# Side-chain swaps in a minibinder against a MarR-type protein

The target is an HTH marR-type domain-containing protein from Betaproteobacteria, possibly one domain of it: MPRAPQPAADQLLQQFRIILNAVKTHFQQVERRCGIGGVQVWALALIQDRPGLGVGQLAAELNVRQPTASSVVRSLTLQGLIEARREGADRRSVQLYITPQGSLLLQRAPGPSAGLLPEALGALDTGTRRQLETLLGLVIDKLGADRAAATRPLSRL

The starting design is an 85-residue helical minibinder: MRSATEEELEEYARAYERFMSRAAEVAAGELPDEEFEEAARAVRRFAEASFRFLSAAERGEFSEEVFRDLLSSYEEVISLYEEVQ

Here is the predicted structure of the unmutated complex.
């Protein structure tokens, strides 16, 4: 148990600020290159990779709730980057396909797993990553943070 | 058979840029399902026409019909998007 944690807390706040600023800068660069938000780029890449993907499957792959995935799908559709088709007996089941314009946009974008934070975390060894998970979990518990924040796109920060 | 002129390419670029800018605004708002379906159909026609125009341009080709379809589909989608609050 820490007995005098005040100087360590100040250092941790500085470290969090550095990380958050780096992530924000990265997403601003993605938005400038592509003209769309980072989560939209990831969704577009998934749809290109799996033609005919459903909205529920997209939500699962993005690790977001289905209303969020539906909002992304509508946004991409209105921007002409994907199209939805209804095939088969279930008219409420849509299949998602990338358009040629969506494919061209992806050529300018970093890959779907690309990103400052995911790459940095992936470069940690397994033991370090597990320790970080535990320690961040403790911080999250103390914050009483909204669990829905886990699915919120970082590009909205 | 001719290539697209610089003016025709610039006209497409301006139309596409305006479309993307307005589409982002519309996508940020709420659109009733009936209006969304209408917009999606218009956007699909514009996307298909854009693909035909760009594909031909990449091959050094130009079709008056394809370009006319492109401009007509652009006018349709932008008109719908201008009506959205």
């Amino acid at each position: 148990m820490p007995r005098a944690p005040q100087p360590a807390a100040d250092q941790l706040l500085q470290q969090f600020r550095i990380i958050l600023n780096a992530v924000k800068t990265h997403f601003q660069q993605v938005e400038r290159r592509c003209g769309i938000g980072g989560v939209q780029v990831w969704a577009l890449a998934l749809i290109q990779d799996r033609p005919g993907l459903g909205v529920g499957q997209l939500a699962a792959e993005l690790n977001v709730r289905q209303p969020t995935a539906s909002s992304v799908v509508r946004s991409l559709t209105l921007q002409g980057l994907i199209e939805a088709r209804r095939e088969g007996a279930d008219r409420r089941s849509v299949q998602l396909y990338i358009t040629p314009q969506g494919s061209l946009l992806l050529q300018r974008a970093p890959g779907p797993s690309a990103g400052l934070l995911p790459e940095a975390l992936g470069a940690l060894d397994t033991g370090t990553r597990r320790q970080l998970e535990t320690l961040l979990g403790l911080v999250i518990d103390k914050l009483g943070a909204d669990r829905a924040a886990a699915t919120r796109p970082l590009s909205r920060l | 058979m001719r290539s697209a002129t610089e003016e025709e390419l610039e006209e497409y670029a301006r139309a596409y840029e305006r479309f993307m800018s307005r589409a982002a605004e519309v996508a940020a708002g709420e659109l009733p399902d009936e209006e969304f379906e209408e917009a999606a159909r218009a956007v699909r026609r514009f996307a298909e026409a854009s693909f035909r125009f760009l594909s031909a341009a990449e091959r050094g080709e130009f079709s008056e019909e394809v370009f006319r379809d492109l401009l007509s589909s652009y006018e349709e989608v932008i008109s719908l998007y201008e009506e959205v609050q």

The site covers the target's helical stretch from R74 to Q79, the following strand and loop through R86, and nearby P100 and Q101. The binder's first helix lies against target S75, Q79 and Q101. Its second helix meets the target's R74, T77, L78, E83, R86 and P100, and its third reaches target L78.

Every structure here is a prediction, and every judgment of binding is drawn from those predictions, with nothing measured. Each mutant is made from, and compared with, the best design so far, and its swaps are kept only if it improves on that design.

Mutant 1. The binder swaps F36M, S50T and Y81E together are predicted to be severely damaging. The mutant cannot be placed reliably on the target. F36 had rested against target R74, T77 and L78, and Y81 had touched L78 and hydrogen-bonded to its backbone, while S50 only grazed target Q101. Stripping both rings from around the leucine is a plausible cause, though no swap is isolated.

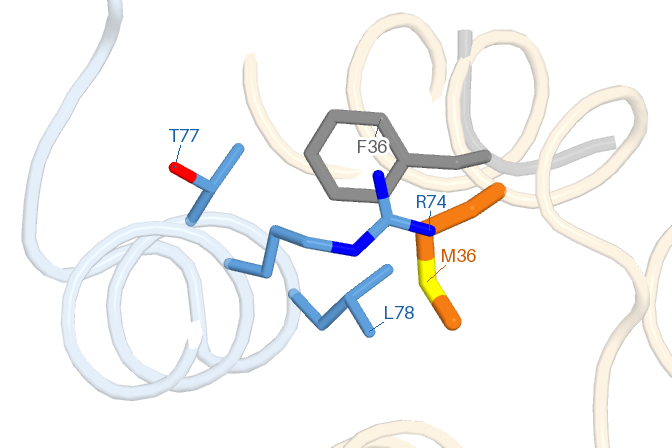
F36M overlaid on the earlier pose beside target R74, T77 and L78, with the old side chain gray, the new one orange and target residues blue. Only one of the repeated predictions is pictured each time, with dashes for its possible hydrogen bonds; the text counts only contacts that most of the models share.

Mutant 2. M20Q, A23G and L80V are computed to be favorable, and this becomes the best design so far. Binder Q20 lies against target Q79, which methionine hardly reached. G23 makes less contact than alanine did, and V80 stays off the target. Binder F19, A24 and V26 gain contacts with target G80, Q79 and L78 respectively, while binder L31 leaves L78 and F51 leaves P100. The first helix may sit closer, but the swaps share the credit.

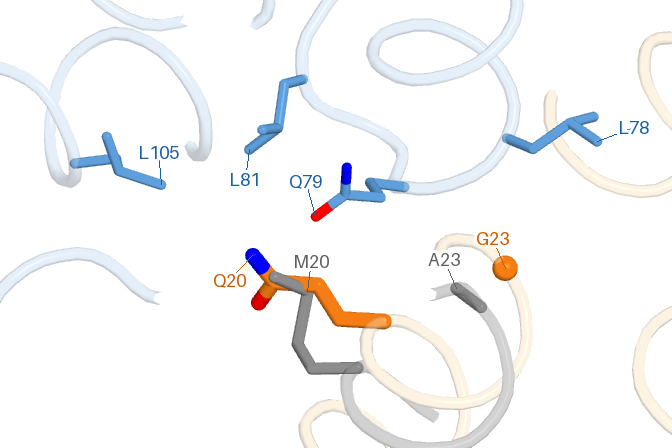
M20Q and A23G with target L78, Q79, L81 and L105.

Mutant 3. F36L is predicted to be highly damaging, and no dependable binding arrangement emerges. Leucine is still hydrophobic, but it probably cannot cover target R74, T77 and L78 as the broad, flat ring does.

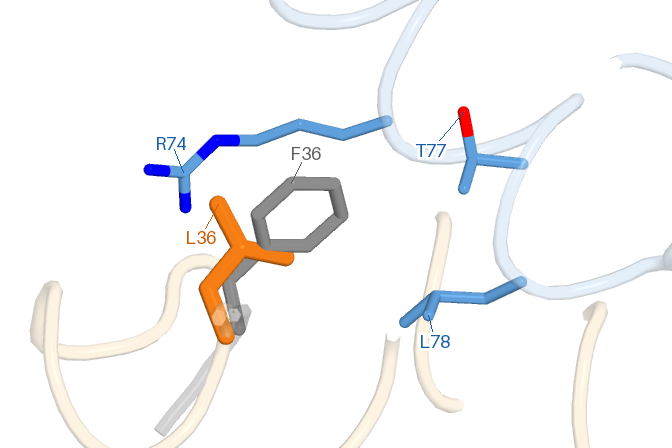
F36L superimposed on the earlier pose, with target R74, T77 and L78.

Mutant 4. F36K is computed to be strongly unfavorable, with the binder's position left uncertain. The same ring contacts are at stake, and lysine would also bring a positive charge near target R74. Since neutral leucine fares badly too, the missing ring is the simpler explanation.

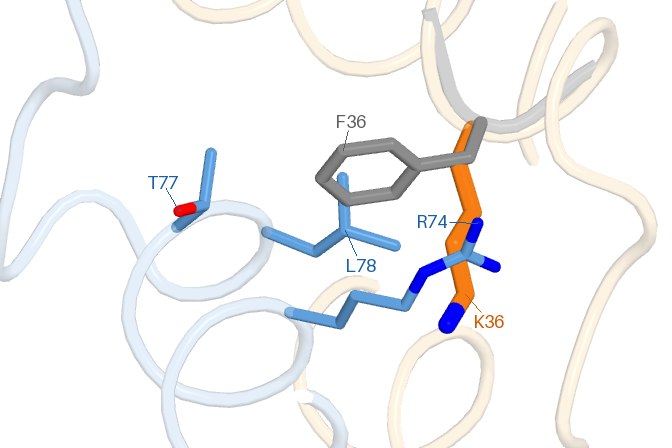
F36K placed on the earlier pose next to target R74, T77 and L78.

Mutant 5. Q20H is predicted to be very damaging. Glutamine lay against target Q79, whereas the histidine mutant has no trustworthy placement. A rigid ring may fit this spot less well than a slender, flexible chain.

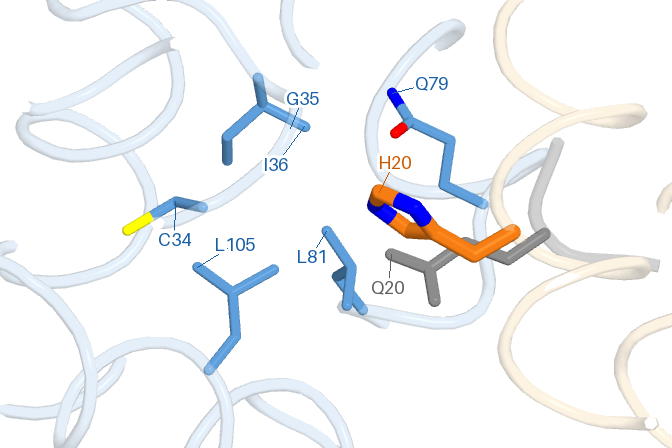
Q20H among target C34, I36, Q79, L81 and L105.

Mutant 6. Q20Y is computed to be unfavorable by a wide margin. Tyrosine keeps the contact with target Q79, reaches L81 and L105, and hydrogen-bonds to the backbone of C34. Binder F51 regains target P100, although binder Y81 stops leaning on target L78. These contacts do not explain so large a decline, and they show that touching more of the target need not help.

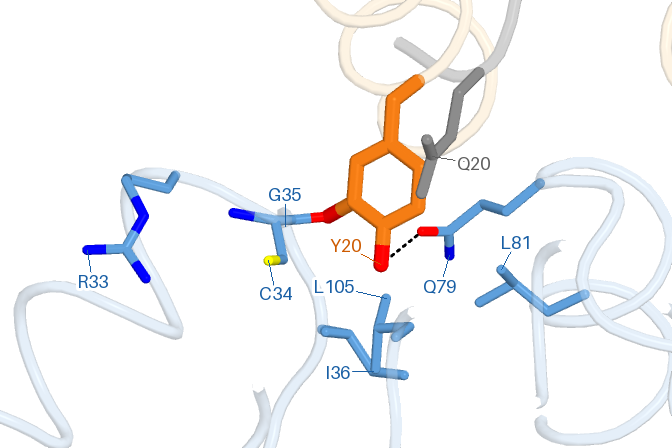
Q20Y with target residues including C34, Q79, L81 and L105.

Mutant 7. Combining Q20D, L31Y and E37Q is predicted to be severely damaging, leaving no credible complex. Aspartate shortens and charges the side chain beside target Q79. Tyrosine adds bulk where the binder's backbone bonded to target R74, and glutamine removes the charge that paired with target R86. Any of these could contribute.

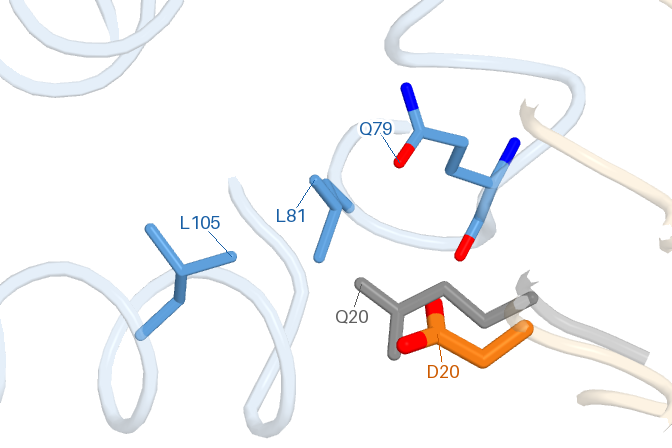
Q20D overlaid on the earlier pose near target Q79, L81 and L105.

Mutant 8. R44L is computed to be strongly unfavorable, and the docking becomes unreliable. Arginine formed a salt bridge with target E83 and a hydrogen bond to the backbone of A84. Leucine can make neither, and a short, greasy side chain probably suits this polar strand poorly.

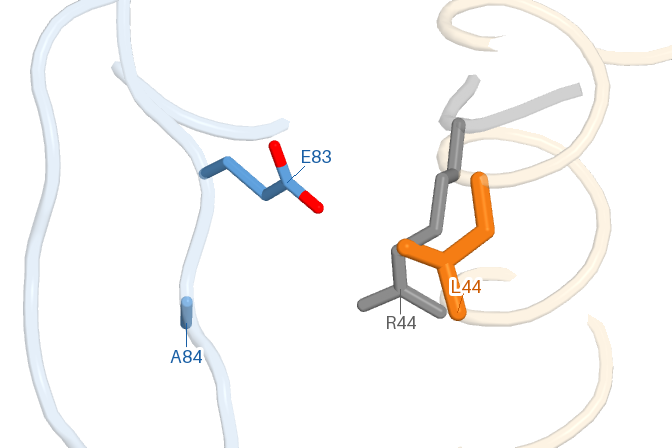
R44L set on the earlier pose beside target E83 and A84.

Mutant 9. E37P is predicted to be highly damaging, with no settled binding mode. Proline gives up the salt bridge to target R86. It also lacks a backbone amide hydrogen, so it may distort the second helix right beside binder F36.

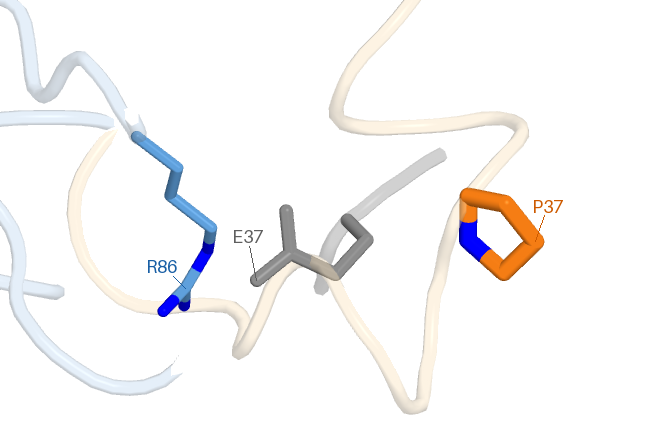
E37P superimposed on the earlier pose, with target R86.

Mutant 10. Y12F, G23A and V43A are predicted to be tolerated, with no clear gain, so they are not kept. Binder F12 loses tyrosine's faint contact with target Q101, A23 rests on target L78 and Q79, and A43 still meets L78. Binder Q20 shifts from target Q79 to the backbone of C34, and the backbones of binder A27 and G29 bond to target R74. Binder F19 and A24 lose their contacts with target G80 and Q79, so gains and losses may cancel.

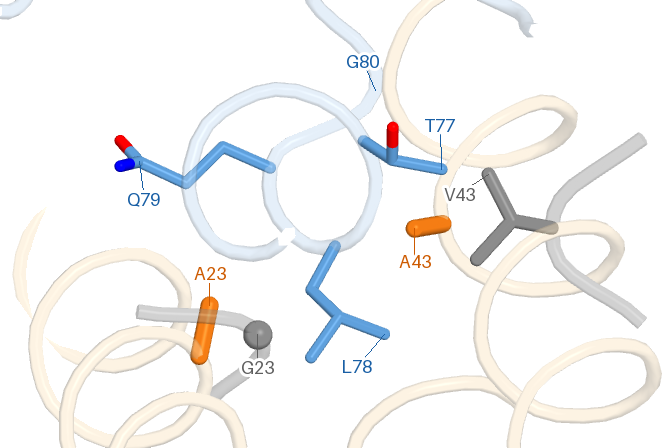
V43A and G23A against target T77, L78, Q79 and G80.

Mutant 11. E37Y is computed to be unfavorable. Tyrosine lies along target R86 and hydrogen-bonds to it, but the salt bridge is gone. The arginine appears to prefer an opposite charge to a neutral partner.

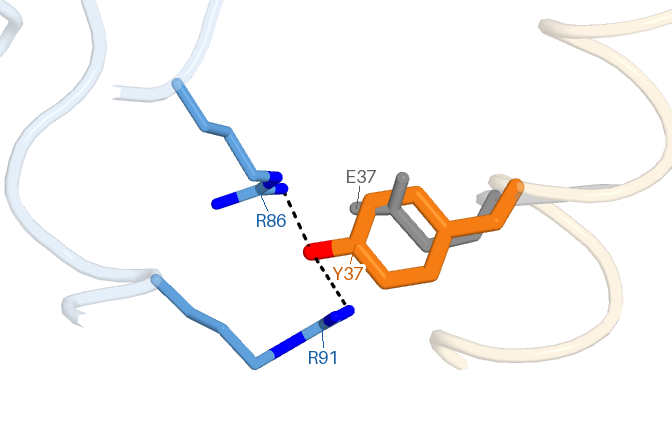
E37Y near target R86 and R91.

Mutant 12. A47N is predicted to be advantageous and is carried forward in the new best design so far. Alanine had no stable contact with the target, while asparagine hydrogen-bonds to target E83. Hydrogen bonds also appear from binder Y12 to target Q101, from binder Y16 to the backbone of target Q79, and from binder Q20 to Q79. The small amide may steady the whole interface by giving the glutamate another partner.

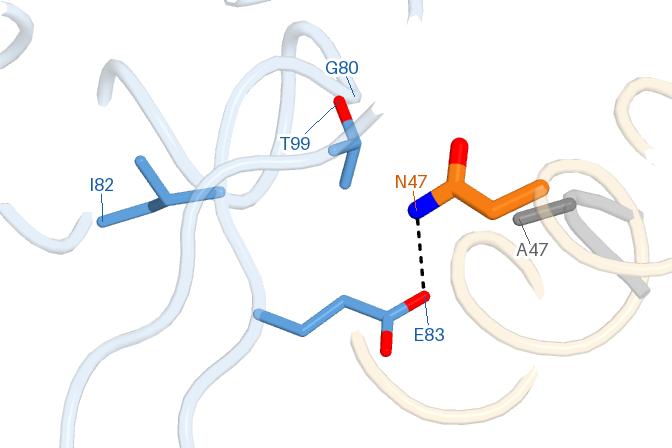
A47N with target G80, I82, E83 and T99.

Mutant 13. R44K is computed to be roughly neutral, and arginine stays. Lysine only brushes target E83, losing the salt bridge and the bond to the A84 backbone, but also arginine's close approach to the like-charged target R85. Those particular bonds thus seem dispensable, at least with binder N47 present. A long, positive side chain may be enough.

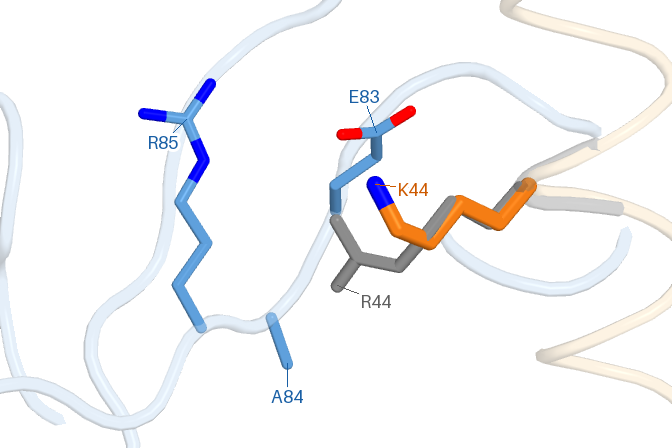
R44K beside target E83, A84 and R85.

Mutant 14. Y12W, G23F and F51L are predicted to be very damaging as a group, and the binder's placement is unresolved. Binder Y12 had bonded to target Q101, and F51 had covered target P100. G23 sat just off target L78 and Q79, where a ring would probably crowd the interface, though its effect cannot be separated from the others.

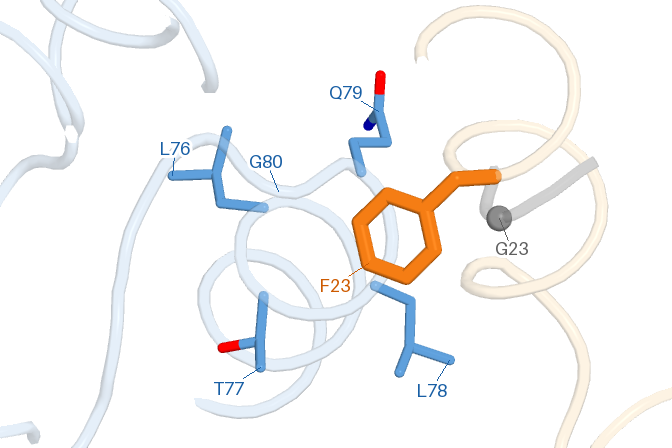
G23F overlaid on the earlier pose along target L76 to G80.

Mutant 15. Y16H, E37L and N47Y are computed to be strongly unfavorable, yielding no convincing complex. They replace the binder side chains that bonded to the target's Q79 backbone, R86 and E83 respectively. Losing the charge at 37 fits the decline with E37Y, but the other swaps may matter as much.

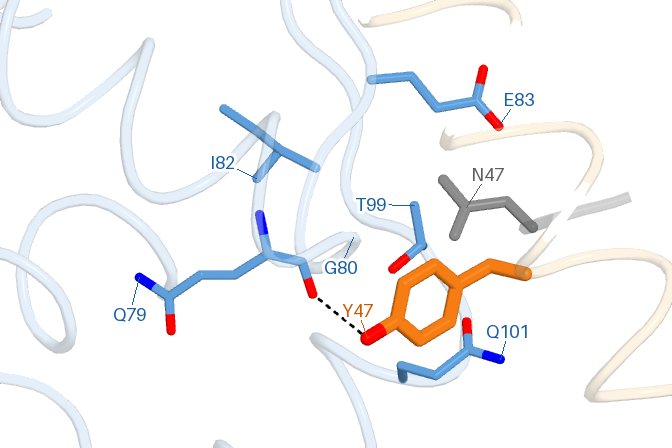
N47Y among target Q79, G80, I82, E83, T99 and Q101.

Mutant 16. E6R, Y16L and S63T are predicted to be tolerated, without a gain that would carry them forward. Binder positions 6 and 63 stay clear of the target. L16 still touches target Q101 but cannot bond to the Q79 backbone, and binder Q20 also lets go of target Q79. These hydrogen bonds appear optional in this setting.

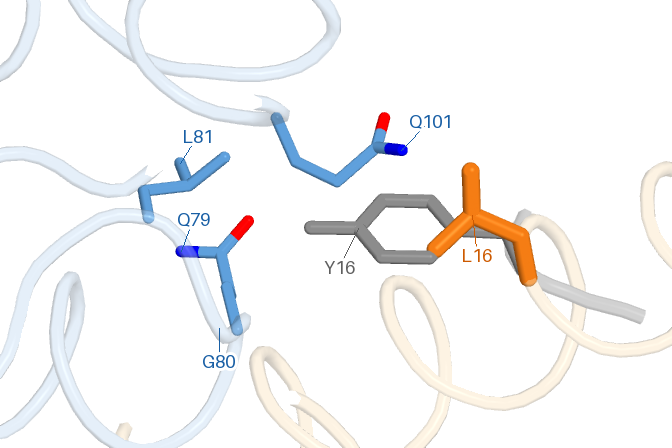
Y16L with target Q79, G80, L81 and Q101.

Mutant 17. G23Y, R44H and Y81F are computed to be severely unfavorable, and no reliable fit is found. Tyrosine again puts a ring in the narrow space by target L78 and Q79. Histidine is shorter than arginine and mostly uncharged opposite target E83, and F81 lacks the hydroxyl that bonded to the target's L78 backbone. The cause is not isolated.

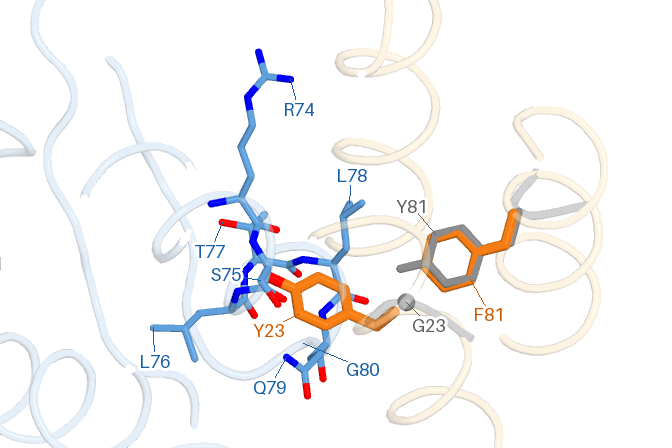
G23Y and Y81F superimposed on the earlier pose, with target R74 to G80.

Mutant 18. L31N, A39S and Y81F are predicted to be tolerated, leaving the best design so far unchanged. Binder N31 keeps the bond to target R74, which comes from the binder's backbone. S39, like alanine, only skims target L78, and F81 loses its hydrogen bond and most of its contact with that leucine. This points to G23Y or R44H as the likelier trouble in mutant 17.

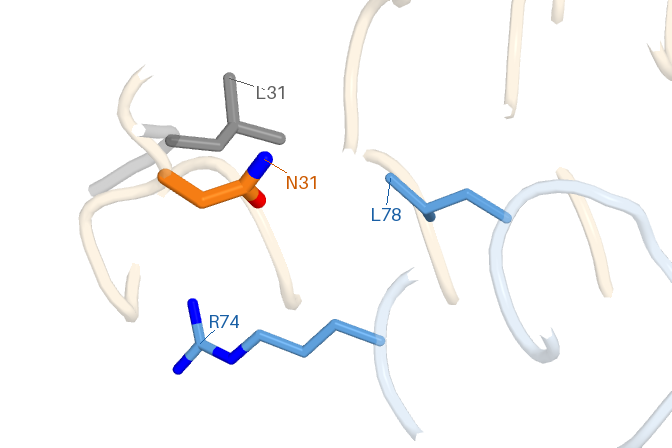
L31N beside target R74 and L78.

The best design overall is mutant 12, which carries M20Q, A23G, L80V and A47N. It is predicted to be far better than the start, and its interface is modelled with confidence: MRSATEEELEEYARAYERFQSRGAEVAAGELPDEEFEEAARAVRRFNEASFRFLSAAERGEFSEEVFRDLLSSYEEVISVYEEVQ

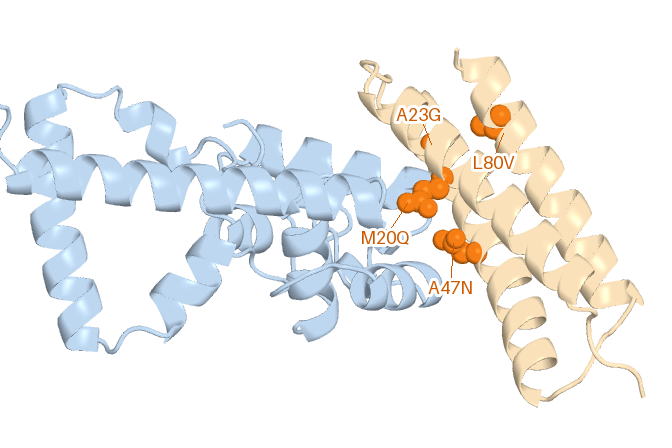
The final complex, with the target pale blue, the binder pale orange and side chains that differ from the start as orange spheres.

The predictions favor phenylalanine at binder position 36, spread across target R74, T77 and L78, and every mutant replacing it fares far worse. Along the target's strand and loop, they favor a negative charge at binder 37 for R86, a long positive side chain at 44 near E83, and asparagine at 47 to bond with E83. That asparagine is the only improvement traced to a single swap.

Facing target L78 and Q79, the predictions favor a flexible, neutral side chain such as glutamine at binder 20, and glycine or alanine at 23. Binder positions 12, 16, 31, 43 and 81 accept some substitutions, though these were tested only in combination. The changes to avoid are rings at 20, aliphatic side chains at 36, loss of charge at 37 or 44 and, on evidence from combined swaps alone, bulk at 23.